# A helical minibinder against ribosomal protein L30

The target was L30, a small protein of the bacterial 50S ribosomal subunit. Its site comprised a glycine-containing loop, a neighbouring loop with exposed arginines, and parts of the adjacent helices.

Target sequence: MTKTTTGKGMGKMVRVTQVRSAIGGTTRQRESLRGLGLRRIGASAIVQDNPANRGLIRRVQHLLAVEE

Starting design, a minibinder of 94 residues: SEYERLMRRVRRILGRPLGGDEKEFARFLKEEFSPEDYIEQVTILLDDVEYLGIRTMRGFLRWLRDEFEHAIRVADESQARFFRRAVRVVERFQ

Predicted complex (target, then binder):
Amino acid sequence: MTKTTTGKGMGKMVRVTQVRSAIGGTTRQRESLRGLGLRRIGASAIVQDNPANRGLIRRVQHLLAVEE
Amino acid sequence: SEYERLMRRVRRILGRPLGGDEKEFARFLKEEFSPEDYIEQVTILLDDVEYLGIRTMRGFLRWLRDEFEHAIRVADESQARFFRRAVRVVERFQ
């Protein structure tokens, strides 16, 4: 039987939770939250840890709790 | 209209018609944002407020002031100017 190598080829995921309000934020910040699937305080999503998502996270990092 | 729908939602959350302070704060928001942005900003506020269970103007202002003060600490200079103005407006009602 074929052995499966754990860890190889697996995408890294990261959990992001919105812990601060987006009120008064810029359009770019609100679009970044939308791209992460977050729409209000308390919302949480699991996203792939890739450059595109890290860019979104960076733009709104002050609103997020990021769980690696 | 979207505005009327939002105002009915505000009334539902507060359990009463808007008072003078609420109307003045709404006017501040309307002056600070384009019409399209205003609707989005109010929607954000209401979504947050309903999730948090805030049902009084006093509770709303206390929460909002904390949010704006946090934003000042982390915002770039252009955004921070807006948040400082917003804090001053909130303080007028406390």

All structures and binding outcomes described here were computational predictions, and none was measured. Every change was made in the binder, and each trial began from the best design so far.

## The arginine rim and the glycine loop

Trial 1 combined p.Asp47Leu and p.Glu67Lys. Asp47 had grazed target Arg39 and Arg40, while Glu67 had formed a salt bridge with target Arg20 and a hydrogen bond to the Ser21 backbone. The design ranked far lower. Leu47 packed against Arg40, but Lys67 put a positive charge beside Arg20, probably turning attraction into repulsion.

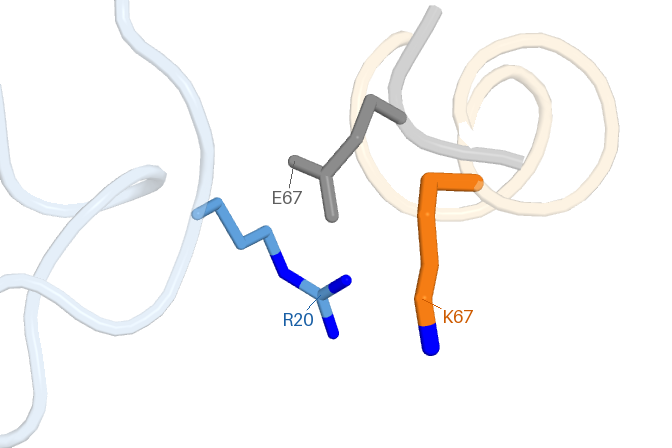
The change p.Glu67Lys near target Arg20, with the old binder overlaid on the new pose, the old side chain gray, the new one orange and target residues blue. Dashes in these pictures mark polar contacts in a single prediction; the discussion ignores those that don't recur across predictions.

Trial 2 introduced p.Phe33Arg and p.Tyr51Phe. Phe33 had just reached target Gly24, and Tyr51 had lain against target Arg40, Ile41 and Gly42. The modelled interaction became much weaker. Arg33 hydrogen-bonded to the Gly24 backbone and Phe51 kept the tyrosine's packing, so the contacts left the decline unexplained.

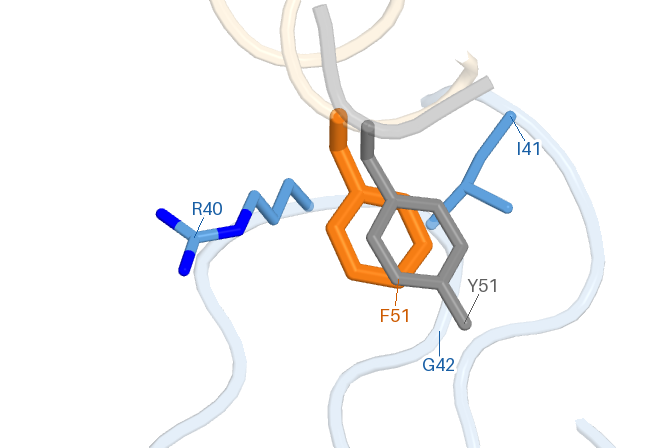
The change p.Tyr51Phe beside target Arg40, Ile41 and Gly42.

In trial 3 the changes were p.Gln41Val and p.Leu64Phe. Both old residues had packed on target Ile23, and Gln41 had also bonded to the backbone of Gly24 and Gly25. This variant ranked higher and became the best design so far, carrying both changes forward. Val41 only brushed the target and Phe64 made no steady contact, but binder His70 gained packing and a backbone hydrogen bond at target His62. The benefit may have been indirect, through a shift in how the helices sat.

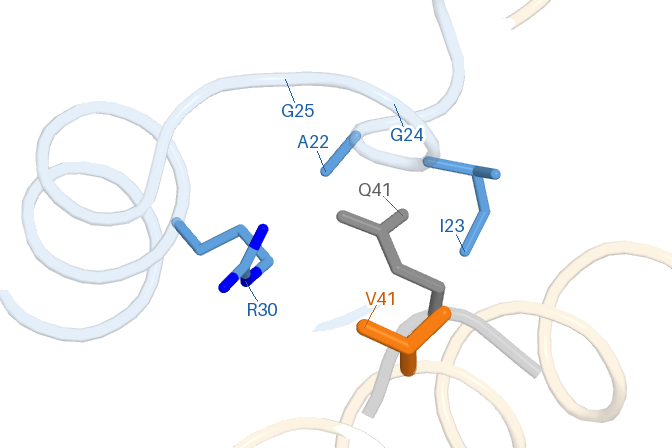
The change p.Gln41Val near target Ile23, Gly24, Gly25 and Arg30.

## Around target Ser21 and Ile23

Trial 4 paired p.Asp48Ile with p.Ser78Leu. Asp48 had hydrogen-bonded to target Ser21 and the Ile41 backbone, and Ser78 to the backbone of target Gly24. The variant ranked far lower, and no reliable complex was predicted. Neither hydrocarbon side chain could supply those bonds, a plausible cause at either position.

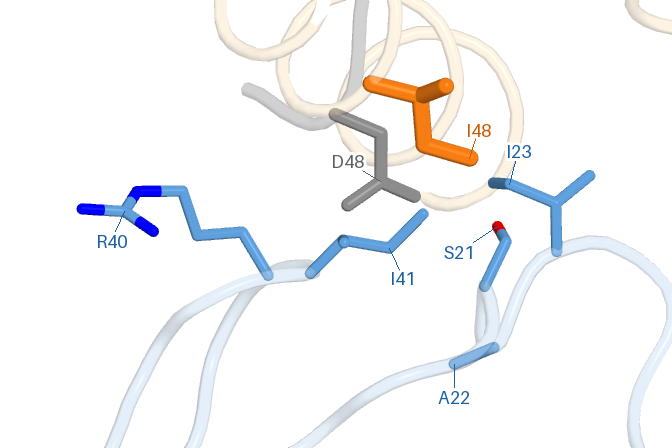
The change p.Asp48Ile, overlaid on the earlier pose near target Ser21, Arg40 and Ile41.

Trial 5 tested p.Leu45Arg and p.Gln79Asn. Leu45 had rested on target Ile23, while Gln79 had bonded to the target backbone at Ser21, Ile23 and Gly24. A much weaker modelled interaction followed, with the binder's placement uncertain. Arginine probably suited the nonpolar contact poorly, and asparagine may have been too short to reach along the loop.

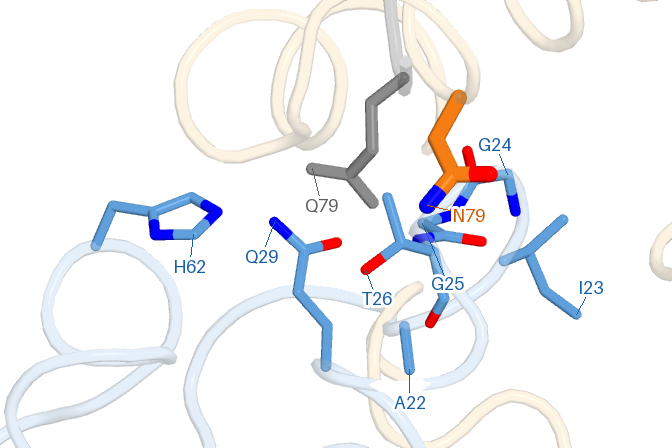
The change p.Gln79Asn, overlaid on the earlier pose near target Ile23, Gly24 and Gly25.

Next, trial 6 made p.Ile44Phe and p.Tyr51Ile. Ile44 had touched target Ile23, and Tyr51 had covered target Arg40 through Gly42. The ranking fell steeply. Phe44 still met Ile23, but Ile51 scarcely reached target Ile41, and binder Trp63 lost its contact there. A branched side chain apparently could not cover the same surface as the flat ring.

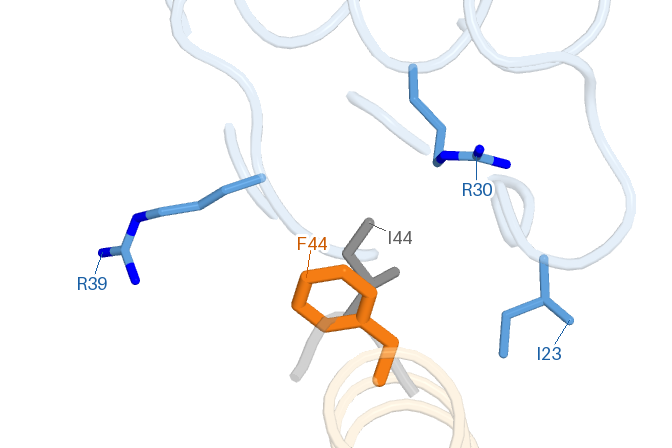
The change p.Ile44Phe among target Ile23, Arg30 and Arg39.

Trial 7 brought together p.Arg73Met and p.Phe83Gln. Arg73 had stood close to the like charge of target Arg20, and Phe83 had packed on target Ile23. The modelled interaction weakened greatly. Met73 had no lasting target contact, Gln83 bonded to the Gly24 backbone, and binder Ile44 also left Ile23. Lost nonpolar cover may have outweighed any relief from repulsion.

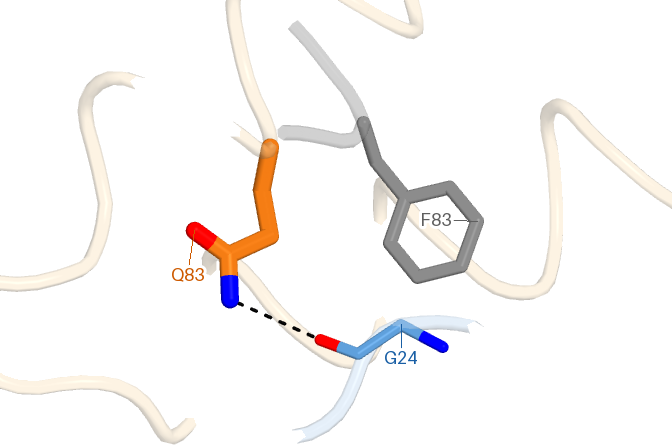
The change p.Phe83Gln near target Gly24, with the old binder overlaid on the new pose.

Trial 8 consisted of p.His70Lys and p.Gln79Ser. His70 had contacted target Arg20 and His62, and Gln79 had run along the loop from target Ser21 to Gly25. The result ranked far below the best design so far. Lys70 kept only Arg20, Ser79 kept only Gly24, and binder Glu67 lost its salt bridge. Added positive charge and shortened reach were both plausible causes.

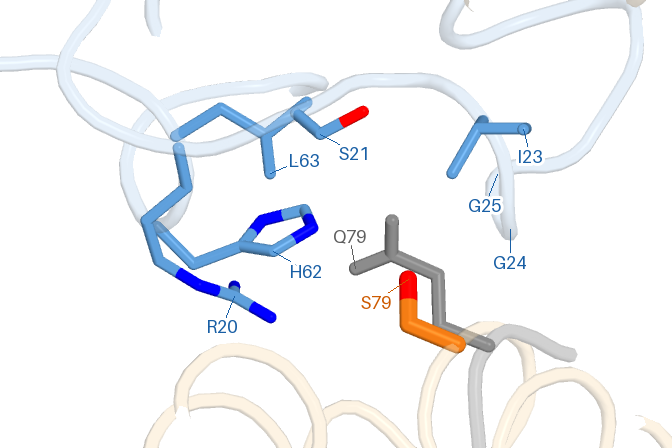
The change p.Gln79Ser near target Ser21, Ile23, Gly24 and Gly25.

## Target Ile41 and the His62 flank

In trial 9, p.Leu45Val accompanied p.Trp63Asn. Leu45 had packed against target Ile23, and Trp63 against target Ile41. The variant ranked much lower and had no dependable docking arrangement. Both replacements were smaller, which likely left the isoleucines exposed and may have loosened the binder's own core.

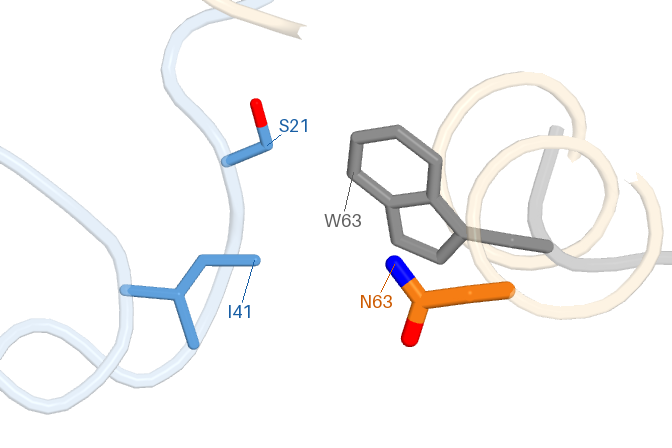
The change p.Trp63Asn near target Ser21 and Ile41.

Trial 10 applied p.Leu52Gln and p.Asp66Glu. Leu52 had leaned on target Ile41, whereas Asp66 had barely met target Arg20. The modelled interaction got weaker. Gln52 only skimmed Ile41, and Glu66 remained marginal despite its extra length, so lost hydrophobic packing seemed the likelier explanation.

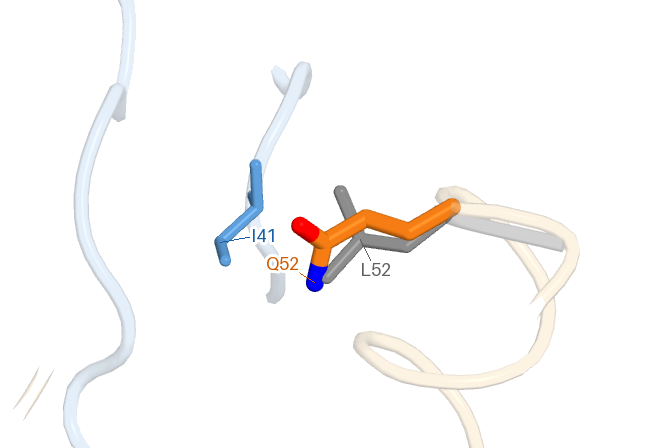
The change p.Leu52Gln beside target Ile41.

Trial 11 joined p.Asp48Leu to p.Leu52Phe. Both original residues had packed on target Ile41, with Asp48 also bonding to its backbone and to target Ser21. This pair ranked far lower, leaving the binding geometry unresolved. As in trial 4, position 48 could no longer form side-chain hydrogen bonds, and the larger Phe52 may have added crowding.

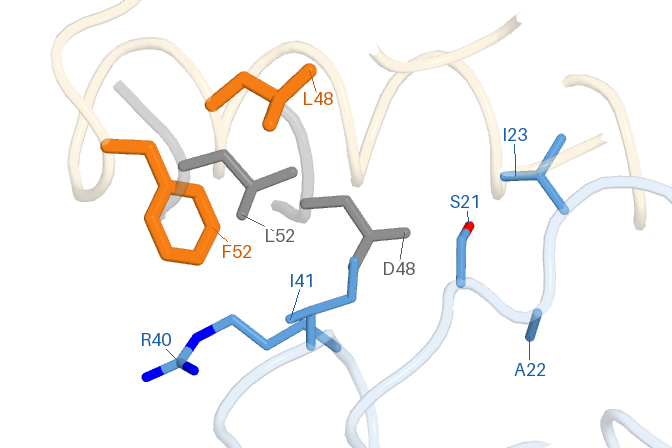
The changes p.Asp48Leu and p.Leu52Phe, overlaid on the earlier pose near target Ser21, Arg40 and Ile41.

Trial 12 involved p.Val74Asn and p.Ala75Gly. Val74 had touched target His62, while Ala75, in a binder loop, had no steady partner on the target. The ranking was essentially unchanged, and neither change was kept. Asn74 still packed on His62 and Gly75 stayed clear, suggesting that this edge accepted a polar residue of similar size.

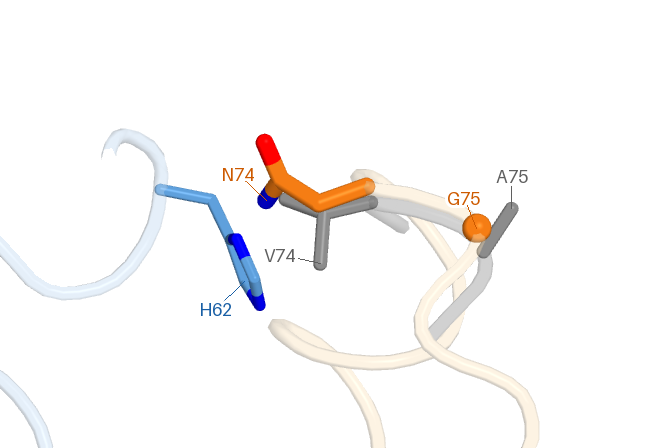
The changes p.Val74Asn and p.Ala75Gly near target His62.

For trial 13 the pair was p.Glu40Gln and p.His70Tyr. Glu40 had made a salt bridge with target Arg30, and His70 had lain against target Arg20 and His62. The modelled interaction stayed about level, so the best design so far remained in place. Gln40 hydrogen-bonded to Arg30, and Tyr70 retained the Arg20 packing and the bond to the His62 backbone. Each seemed to preserve enough of its predecessor's role.

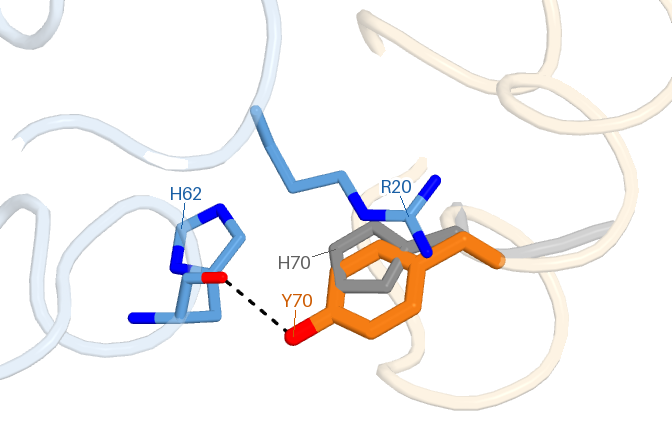
The change p.His70Tyr beside target Arg20 and His62.

Trial 14 examined p.Asp48Glu with p.Tyr51Gln. Asp48 had linked target Ser21 and Ile41, and Tyr51 had spanned target Arg40 through Gly42. The design ranked lower. Glu48 kept the aspartate's hydrogen bonds, whereas Gln51 exchanged broad packing for a hydrogen bond to Arg40. Losing the ring was the more evident cost, although the longer acid may have contributed.

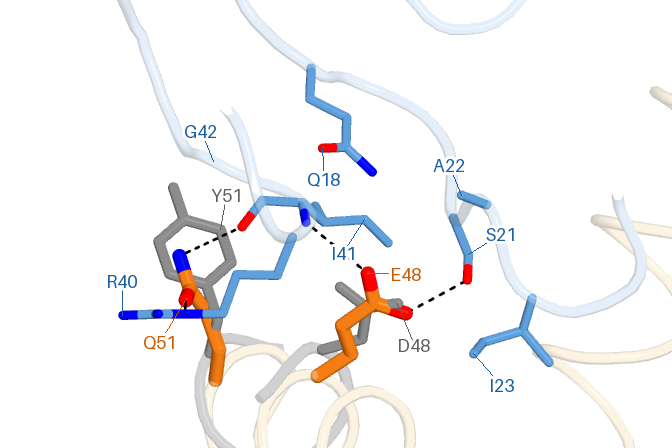
The changes p.Asp48Glu and p.Tyr51Gln near target Ser21, Arg40, Ile41 and Gly42.

## The isoleucines and their polar surroundings

Trial 15 combined p.Leu45Tyr and p.Leu52Phe, replacing leucines that had packed on target Ile23 and Ile41, respectively. The modelled interaction was far weaker, and no pose could be trusted. The rings may have been too bulky. Together with the arginine and valine variants, this suggested that position 45 needed leucine's particular shape.

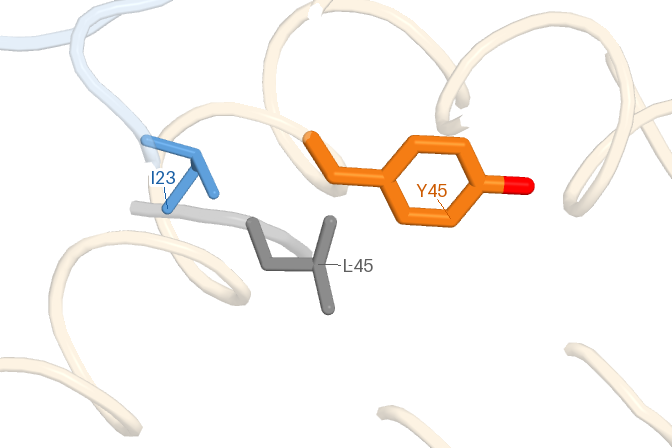
The change p.Leu45Tyr, overlaid on the earlier pose beside target Ile23.

Trial 16 introduced p.Asp47Lys and p.Val74Trp. Asp47 had rested against target Arg40, and Val74 against target His62. The variant dropped far down the ranking. Lys47 lay near the like charge of target Arg39. Trp74 still touched His62, but neighbouring binder residues His70 and Asp76 lost hydrogen bonds to target His62 and Gln29, respectively. Repulsion, crowding or both could have been responsible.

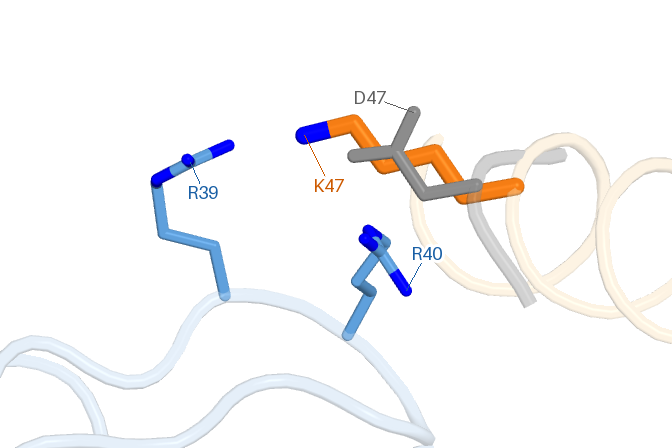
The change p.Asp47Lys near target Arg39 and Arg40.

In trial 17, p.Tyr51Asp came with p.His70Gln. Tyr51 had packed across target Arg40, Ile41 and Gly42, and His70 on target Arg20 and His62. The modelled interaction weakened sharply, with no convincing complex. Both rings were gone, and a negative charge near Arg40 apparently did not make up for their packing.

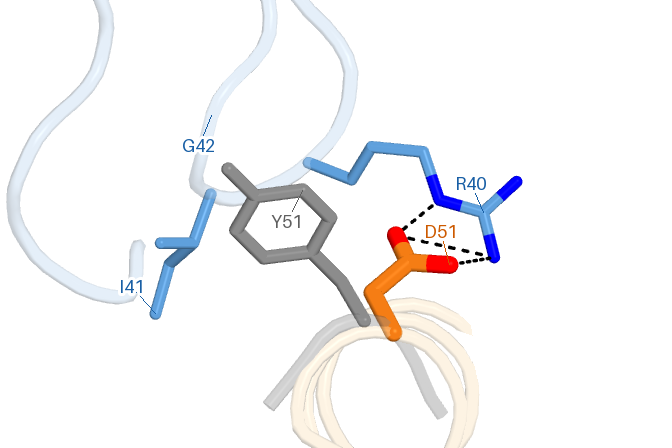
The change p.Tyr51Asp near target Arg40, Ile41 and Gly42.

Trial 18 paired p.Glu40Gln with p.Glu67Arg. The glutamates had formed salt bridges with target Arg30 and Arg20, respectively. This design ranked far lower and could not be placed reliably. Since Gln40 had been tolerated in trial 13, suspicion fell on Arg67, which, like the earlier lysine, would have faced Arg20 with the same charge.

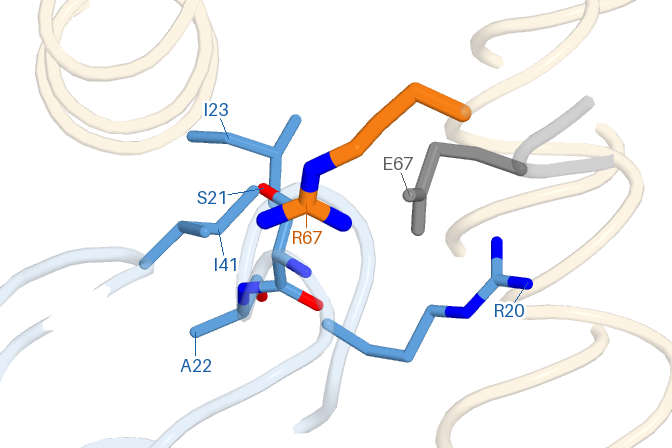
The change p.Glu67Arg, overlaid on the earlier pose near target Arg20 and Ser21.

Trial 19 made p.Val41Gln, restoring the starting residue, and p.Gln79Arg. Val41 had grazed target Ile23 and Arg30, while Gln79 had bonded along the target's glycine loop. The modelled interaction grew stronger, and both changes were kept. Gln41 bonded to the Gly24 backbone and packed on Arg30. Arg79 held the Ser21 backbone and packed on target Gly25 and Leu63, while binder Phe33 gained contact with Ile23. Arginine's reach may have helped where the shorter asparagine and serine had not, although the two changes could not be credited separately.

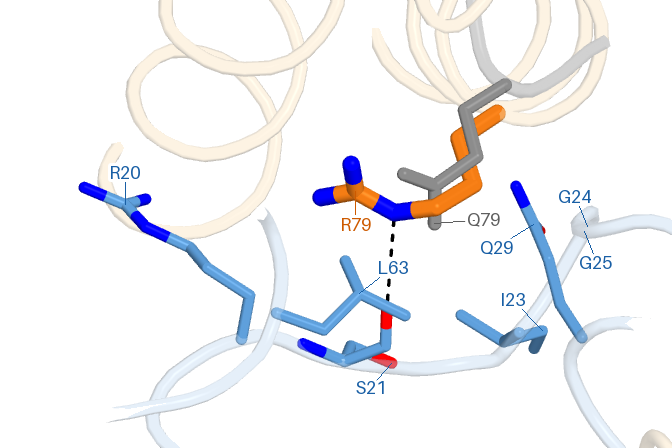
The change p.Gln79Arg among target Ser21, Gly24, Gly25 and Leu63.

## The interface as a whole

The design from trial 19 was the best overall. It ranked far above the start, with a confidently predicted interface, and differed from it only by p.Leu64Phe and p.Gln79Arg.

Final design: SEYERLMRRVRRILGRPLGGDEKEFARFLKEEFSPEDYIEQVTILLDDVEYLGIRTMRGFLRWFRDEFEHAIRVADESRARFFRRAVRVVERFQ

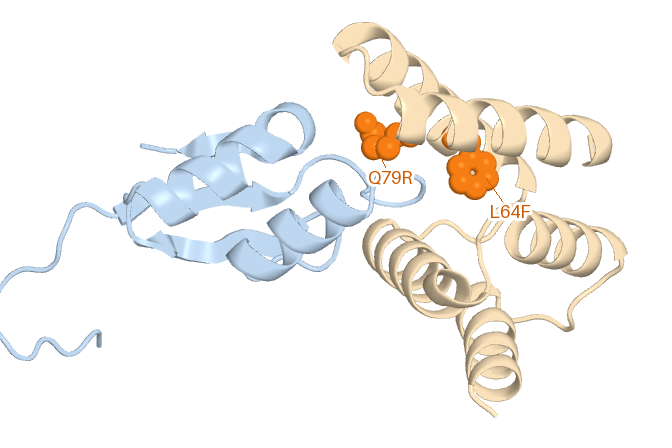
The final complex, with the target pale blue, the binder pale orange and side chains differing from the start shown as orange spheres.

Because changes came in pairs, preferences at single positions remained inferences. The predictions favored well-fitted nonpolar cover for the target's isoleucines: binder Ile44, Leu45 and Phe83 on Ile23, and Leu52 and Trp63 on Ile41. Tyrosine was preferred at binder position 51, across target Arg40 through Gly42, and every variant replacing it ranked lower.

Around this packing, the predictions favored binder Asp48 bonding to target Ser21 and the Ile41 backbone, Glu67 facing target Arg20, and a long hydrogen-bond donor at binder position 79. The best design also had Phe64 away from direct contact, Gln41 on the target's glycine loop, and Asp37 and Glu40 opposite target Arg30. Binder position 40 tolerated glutamine, position 70 tyrosine and position 74 asparagine.

The predictions argued against positive charge at binder positions 47 and 67, hydrocarbon side chains at 48, short ones at 79, and bulkier or more polar substitutes for the leucines at 45 and 52.